The binder covers a largely helical face of a phage gp6-like head-tail connector protein from Alphaproteobacteria, together with the loops beside it. This surface mixes hydrophobic side chains with acidic and polar ones. The binder is a nanobody, numbered sequentially along its chain rather than by an antibody scheme. All structures and binding effects here are computed, not measured.

Target sequence: MPLVSLETLKFRGKIDYTEAQLAVLLADAEAIVIDYLKRPDHGWTESTVPGEVRAAIVRVAVLMLDQTTSDKPVQFLDEGVVALLERHRDPALR

Starting design: QVQLQESGGGLVQAGGSLRLSCAASGSVTRFIRAGWYRQAPGKQREFVAISLSGGTFYAGSVKGRFTISRDNAKNTVYLQMNSLEPEDTAVYYCNVLDRSGVYWGQGTQVTVSA

In silico complex, binder last:
């Protein structure tokens, strides 16, 4: 189950892609964030995911959309994304 | 329509290497995004590697051991897997996004024995 709906992504930006294409990019963004947090078994749903995690997923997804039309290098886990996620990282990861 | 054909899977001992290929045929346009996912028995599908025009990203569990690459002339995406561990055992799926749509491979089995 996705943690962020496609409607959230469509609402946040200008997008010239189908729902299927957006779903792939959104799934990538979620996977990157969850991997960063080291929480593969988080148990969250769209309704229970922390607001900071949701915001980070949206931000990474938007950065990915920009990359589909740009060759400029981009860091998906930028300072803004990392700041949103700081309170949710597993402390055992240092 | 685009068809993806994965190859290169198989059985390998721990410490070994495999190179997966994902060849696209049909009405292929330039890949916007290429990626590899994997699913082990009883586990959720997990991302392995993603390639966009601006860069690549790897799951932490494979970073430094796996490399995604492309050969645009052959419309092929590769996953070079080195220093394989039993925990890498899974069905590996390639996924390609181009201007026309989203395409998935059928999956190729990778089995790493101790």
């Amino acid at each position: 189950m996705p943690l962020v709906s496609l409607e959230t992504l469509k609402f946040r930006g200008k997008i010239d892609y189908t729902e299927a294409q957006l779903a792939v990019l959104l799934a990538d963004a979620e996977a990157i964030v969850i991997d960063y947090l080291k929480r593969p078994d988080h148990g969250w749903t769209e309704s229970t995911v922390p607001g900071e995690v949701r915001a980070a997923i949206v931000r990474v997804a938007v950065l990915m959309l920009d990359q589909t039309t740009s060759d400029k290098p981009v860091q998906f886990l930028d300072e803004g994304v990392v700041a949103l996620l700081e309170r949710h990282r597993d402390p055992a990861l240092r | 329509q685009v068809q993806l054909q994965e190859s290169g899977g198989g059985l390998v001992q721990a410490g070994g290497s495999l190179r997966l290929s994902c060849a696209a045929s049909g009405s292929v346009t330039r890949f916007i995004r290429a990626g590899w996912y994997r699913q082990a028995p009883g586990k959720q599908r997990e991302f392995v590697a993603i390639s966009l025009s601006g860069g690549t990203f790897y799951a932490g569990s494979v970073k430094g051991r796996f490399t995604i690459s492309r050969d645009n002339a052959k419309n092929t995406v590769y996953l070079q897997m080195n220093s394989l561990e039993p925990e890498d055992t899974a069905v590996y799926y390639c996924n390609v996004l181009d201007r026309s749509g989203v395409y998935w491979g059928q999956g190729t089995q990778v089995t790493v024995s101790a």

At the start, the binder's R33 and Y37 engage target D28, while its F47 and G60 meet the helix around target D35. CDR2 lies against the target's M64, Q67, S70 and F76, and CDR3 against its A20, Q21 and V24. Each variant edits the running best.

What is the impact of G54V on binding strength? Predicted binding strength decreases. The binder's G54, in CDR2, only grazes target Q67 and the loop from S70 to V74, yet with valine there the complex cannot be modelled reliably. A branched side chain may crowd that loop or strain a turn that suits glycine. The starting design remains the running best.

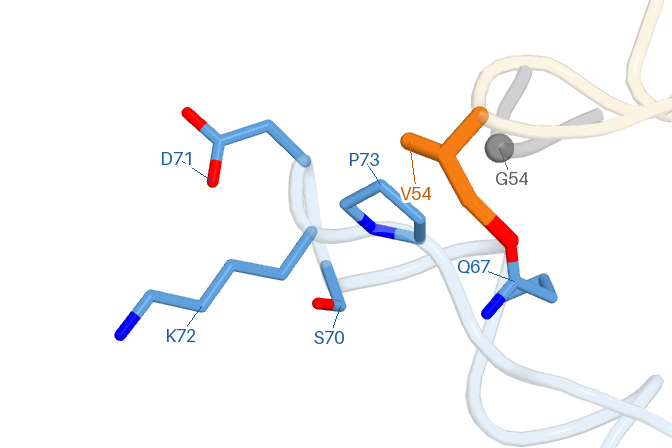
G54V near target Q67, S70 and P73, with the old side chain gray, the new one orange and target residues blue. Only one of the repeated predictions is pictured each time, with dashes for its possible hydrogen bonds; the description keeps to bonds found in a majority of the models.

Should we expect R33N, L52Q, S53R and R99L to leave binding intact, or change it? They change it, much for the worse in the prediction, and no dependable pose emerges. Asparagine cannot reproduce R33's salt bridge to target D28, and glutamine is a polar substitute for L52 against target M64 and F76. S53 had hydrogen-bonded to the target backbone at Q67 and S70, while R99 only brushed Q21. The lost charge and hydrophobic contact are plausible causes, though neither is isolated. The edits are dropped.

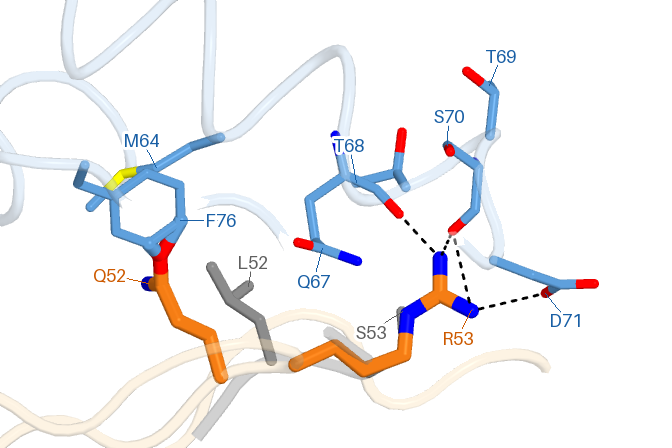
S53R and L52Q beside target M64, Q67, S70 and F76.

What do S53D and L97N do to binding? Nothing notable; predicted binding holds steady. Aspartate gives up the serine's hydrogen bonds to target Q67 and S70, and asparagine in CDR3 only skims Q21 and V24, where leucine rested. Those contacts seem dispensable in this setting, but neither edit is kept.

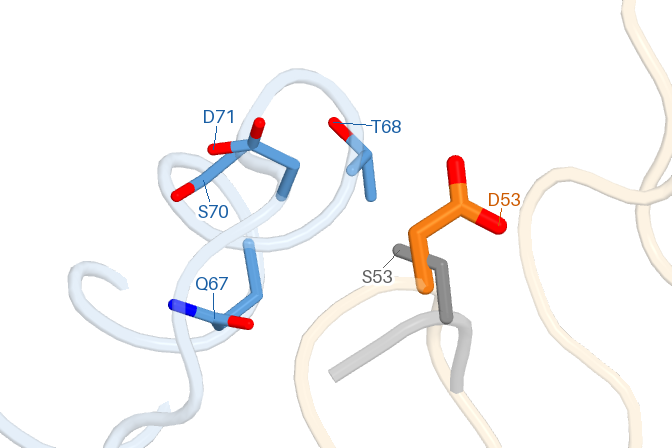
S53D beside target Q67, T68, S70 and D71.

How do L52F, G55D, Y58N and D98N affect binding strength? It is predicted to fall. Phenylalanine keeps target M64 and F76 and also reaches L25 and Q67, while D55 grazes the target loop at P73 to Q75. N58 stays marginal to target D35, and N98 keeps its backbone hydrogen bond to Q21. The contacts do not explain the decline, and the variant is set aside.

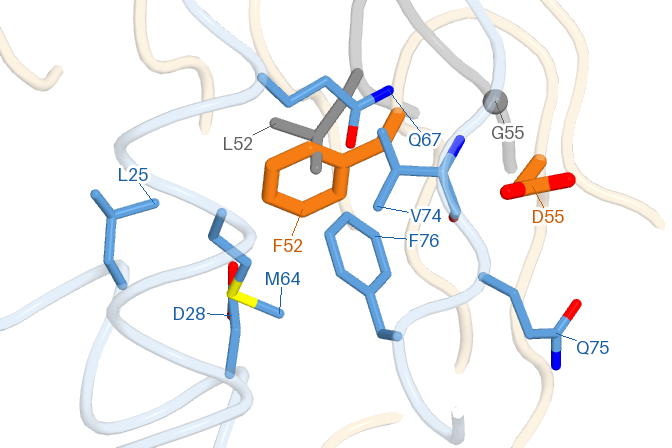
L52F and G55D among target L25, M64, Q67, V74 and F76.

Will I32E and G55S leave binding as it is, or change it? They change it for the better, as modelled. In CDR1, the binder's I32 lay against target Y17 and T68, and glutamate now hydrogen-bonds to Y17. G55 had no lasting contact, whereas serine hydrogen-bonds to the backbone of target V74 and touches F76. The binder's L52 also gains Q67. Either new polar anchor could account for the gain, and both edits enter the running best.

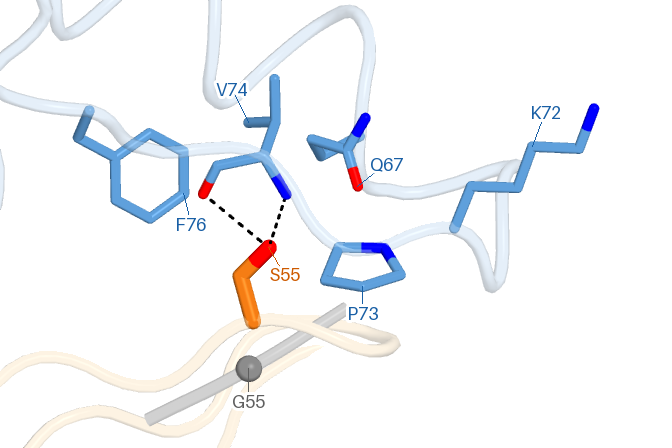
G55S beside target Q67, V74 and F76.

What happens to binding with S55R and D98L? It is expected to stay about the same. Arginine rests against target V74 but loses the serine's hydrogen bond and its contact with F76. L98 still bonds to target Q21, since that bond uses the binder's backbone. Elsewhere, the binder's R99 gains a backbone bond to Q21, while L52 lets go of Q67 and S53 of S70. Gains and losses may cancel, and the running best stands.

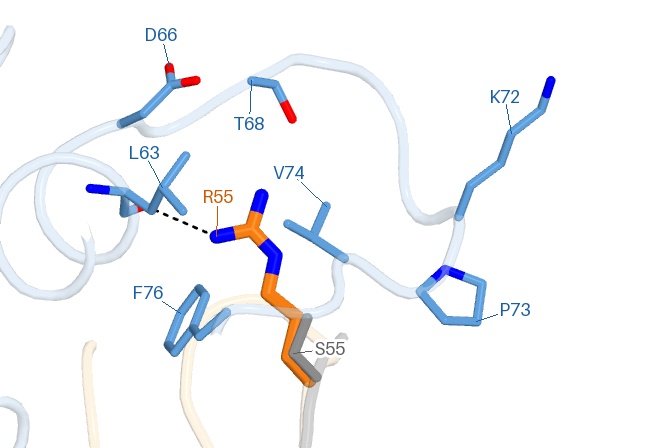
S55R near target K72, P73, V74 and F76.

What is the impact of R33L, S53D, Y58F and V102I? Predicted binding strength drops sharply, and the binder has no trustworthy placement. Leucine cannot pair with target D28 as R33 did. Y58 only skirted target D35, and isoleucine is a modest enlargement of V102 against Q21 and V24. Since S53D was tolerated earlier, the missing salt bridge is the leading suspect, though unproven. Nothing is carried forward.

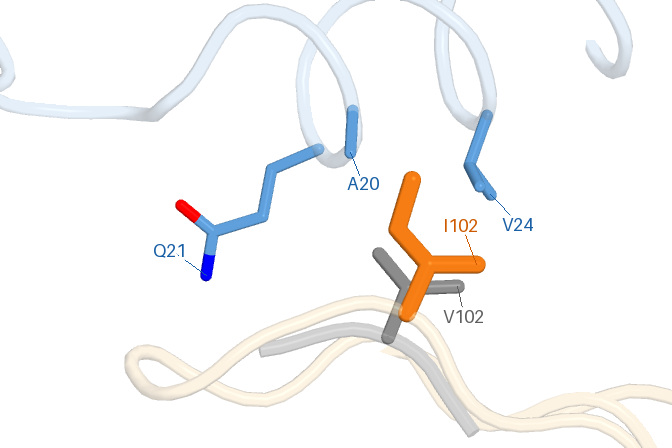
V102I beside target A20, Q21 and V24, with the variant laid onto the earlier design's pose.

Should we expect R30Y, I50H, L52E and G101F to preserve binding, or alter it? They alter it, far for the worse in the model, which settles on no reliable pose. The binder's I50 lay against target D28 and I32, and its L52 against M64, Q67, T68 and F76. Histidine and glutamate put polar groups into these nonpolar contacts, which is probably costly. R30 and G101 had little or no contact, though their aromatic replacements could also interfere. The running best is unchanged.

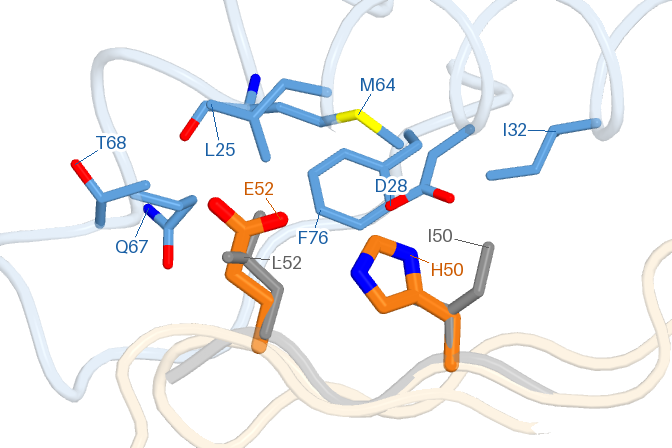
L52E and I50H near target D28, I32, M64 and F76, with the variant laid onto the earlier design's pose.

What do I50M, S53L, S55N and F57L do to binding? They weaken it in the prediction. Methionine keeps target D28 but loses I32. L53 leans on target Q67 and T68 in place of hydrogen bonding, and N55 keeps F76 without the bond to V74. L57 holds target I32 and adds F76, while the binder's F47 slips off D35. Several small losses may add up, and the edits are discarded.

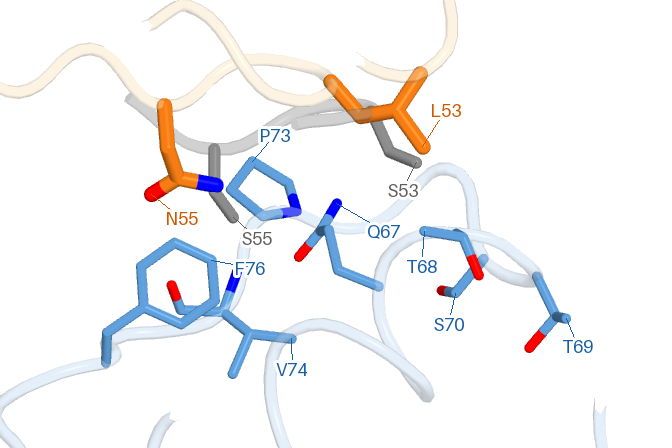
S55N and S53L beside target Q67, T68, V74 and F76.

How does binding strength respond to S53N, L97Y, D98L and R99M? Computed binding strength decreases. N53 keeps the bond to the backbone of target Q67 but not S70. Tyrosine at 97 touches only target Q21, where leucine also reached Y17 and L25. L98 keeps its backbone bond, and M99 stays peripheral. The ring may fit this stretch of the target poorly, but it is not tested alone. None of these edits is kept.

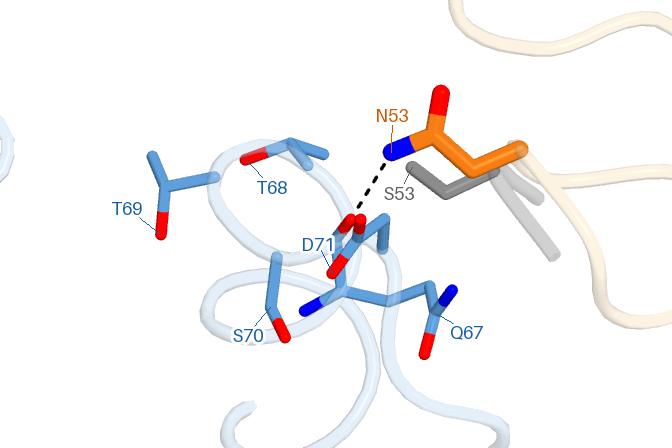
S53N beside target Q67, T68 and S70.

Do E32L, R33L, L52I and F57S leave binding intact, or change it? They change it, and the predicted loss is large. The leucines give up the hydrogen bond to target Y17 and the salt bridge to D28. I52 loses target F76, S57 scarcely reaches target I32, and the binder's L97 loses L25. New contacts between the binder's S55 and target Q67 do not compensate. Stripping CDR1 of its polar anchors probably matters, and the running best stands.

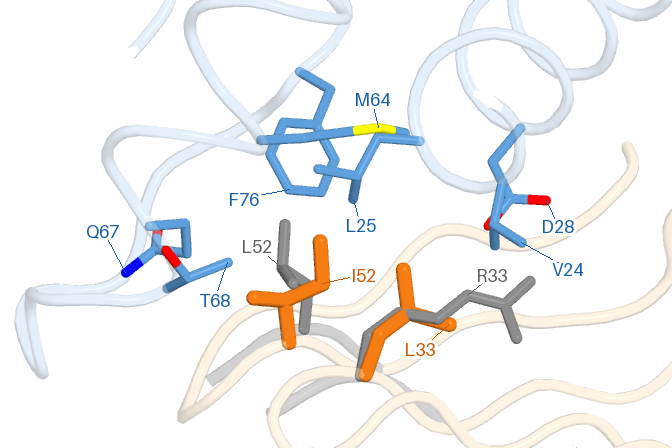
L52I and R33L near target V24, D28, M64 and F76.

What do R33Y, L52G, G54Q and Y58S do to binding? They greatly weaken predicted binding and leave the pose uncertain. Tyrosine lacks the charge that paired with target D28, and glycine removes the side chain lying against M64 and F76. Glutamine adds bulk near target P73, while S58 replaces a residue that hardly met D35. Any of the first three could be responsible, and all the edits are dropped.

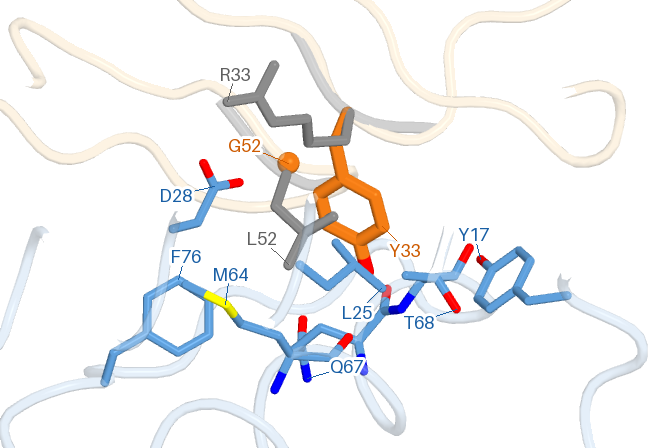
R33Y and L52G near target Y17, D28, M64 and F76, with the variant laid onto the earlier design's pose.

What is the impact of L52I alone? Predicted binding strength is essentially unaffected. Isoleucine keeps target M64 and F76 but releases Q67 and T68. The binder's S53 trades its bond to S70 for contacts with V74 and F76, and F47 loses D35. A similar aliphatic side chain evidently serves here, so L52I by itself is unlikely to explain the earlier large loss. Leucine stays in the running best.

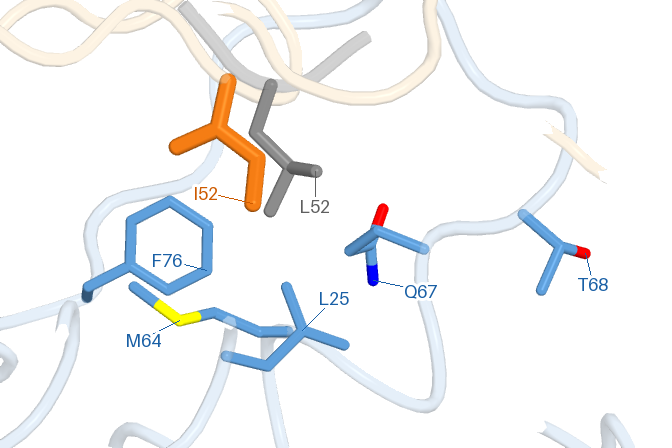
L52I among target L25, M64, Q67, T68 and F76.

Should we expect A59D to leave binding intact, or change it? It changes it for the worse, by prediction. The binder's A59, at the end of CDR2, just brushes target D35, and aspartate makes no lasting contact. F47 also loses target D35, and L52 loses Q67. Repulsion between the two aspartates may nudge the binder away. Alanine is retained.

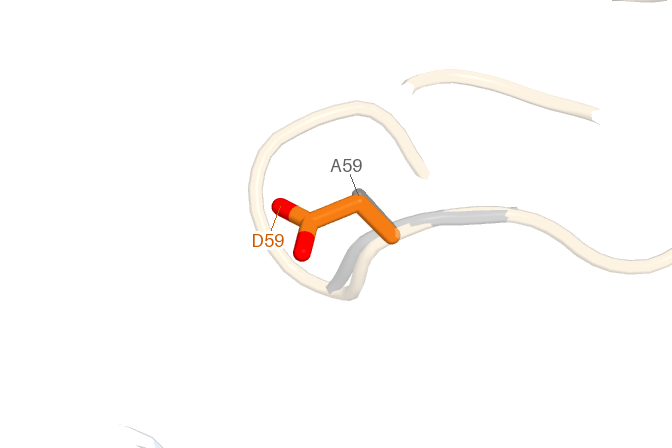
A59D, with the old binder laid onto the new pose and no target residue close enough to be drawn.

What does S53G do to binding? It strengthens predicted binding. Glycine gives up the serine's hydrogen bonds to target Q67 and S70, but the neighbouring G54 now bonds to S70, backbone to backbone. The binder's E32 also gains target T69, and R99 gains I15. Removing the side chain may let CDR2 settle against the target loop in a way the larger residues tried here do not. S53G joins the running best.

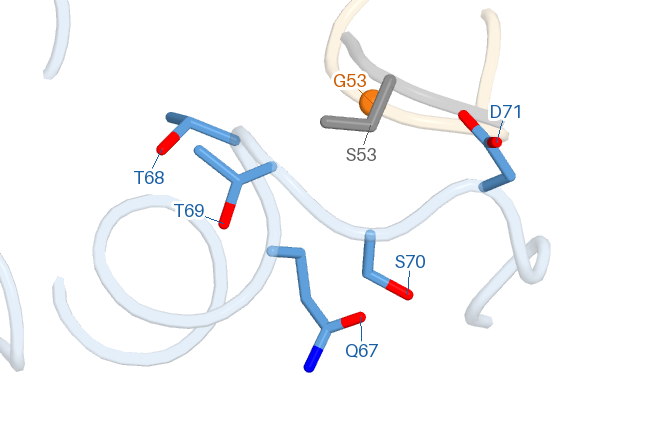
S53G beside target Q67, T68 and S70.

How do F31I, F57A, L97I and S100D affect binding strength? Predicted binding strength increases. I31, like the phenylalanine, makes no steady contact, and D100 only grazes target Q21, as serine did. A57 keeps target I32 but releases F76, and I97 covers the same Y17, Q21, V24 and L25 as leucine. Elsewhere, the binder's L52 gains L25 and S55 hydrogen-bonds to Q67, while E32 loses T68 and T69 and R99 loses I15. A smaller residue at 57 may let CDR2 reseat, but no single edit can be credited. All four are kept.

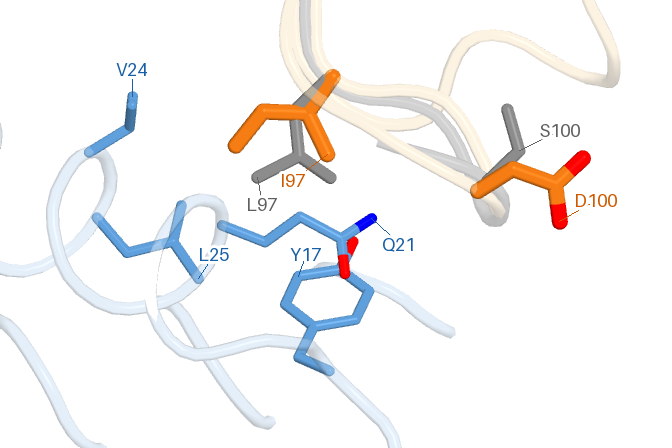
L97I and S100D near target Y17, Q21, V24 and L25.

This last variant is the best overall, carrying F31I, I32E, S53G, G55S, F57A, L97I and S100D. Its predicted binding is far better than the starting design's, and its interface is modelled with confidence.

Final design: QVQLQESGGGLVQAGGSLRLSCAASGSVTRIERAGWYRQAPGKQREFVAISLGGSTAYAGSVKGRFTISRDNAKNTVYLQMNSLEPEDTAVYYCNVIDRDGVYWGQGTQVTVSA

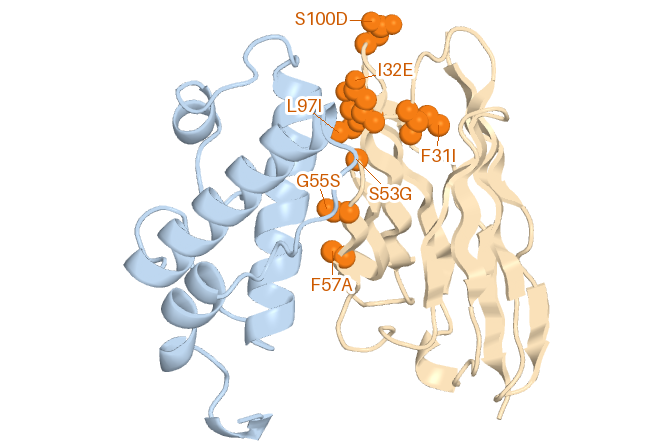
The whole final complex, with the target pale blue, the binder pale orange and side chains that differ from the start as orange spheres.

The predictions favor a binder that anchors on the target's charged and polar groups. Arginine at 33 pairs with target D28, supported by Y37, and every variant replacing it fares far worse, though always alongside other edits. Glutamate at 32 bonds to target Y17 and, in the final design, forms a salt bridge with K14. The binder's F47 and I50 cover the helix around target I32, and the backbone of G60 bonds to D35.

Against target M64 and F76, the models favor leucine or isoleucine at 52. They prefer a compact CDR2, with glycines at 53 and 54 and a serine at 55 that bonds to target Q67 and V74. In CDR3, aliphatic residues at 97 and 102 suit the patch around target V24, although asparagine at 97 is tolerated in one variant, and 98 and 99 hold Q21 through their backbones. The predictions argue against losing the positive charge at 33, making 52 polar or tiny, adding bulk at 54, or placing an acid at 59 near target D35.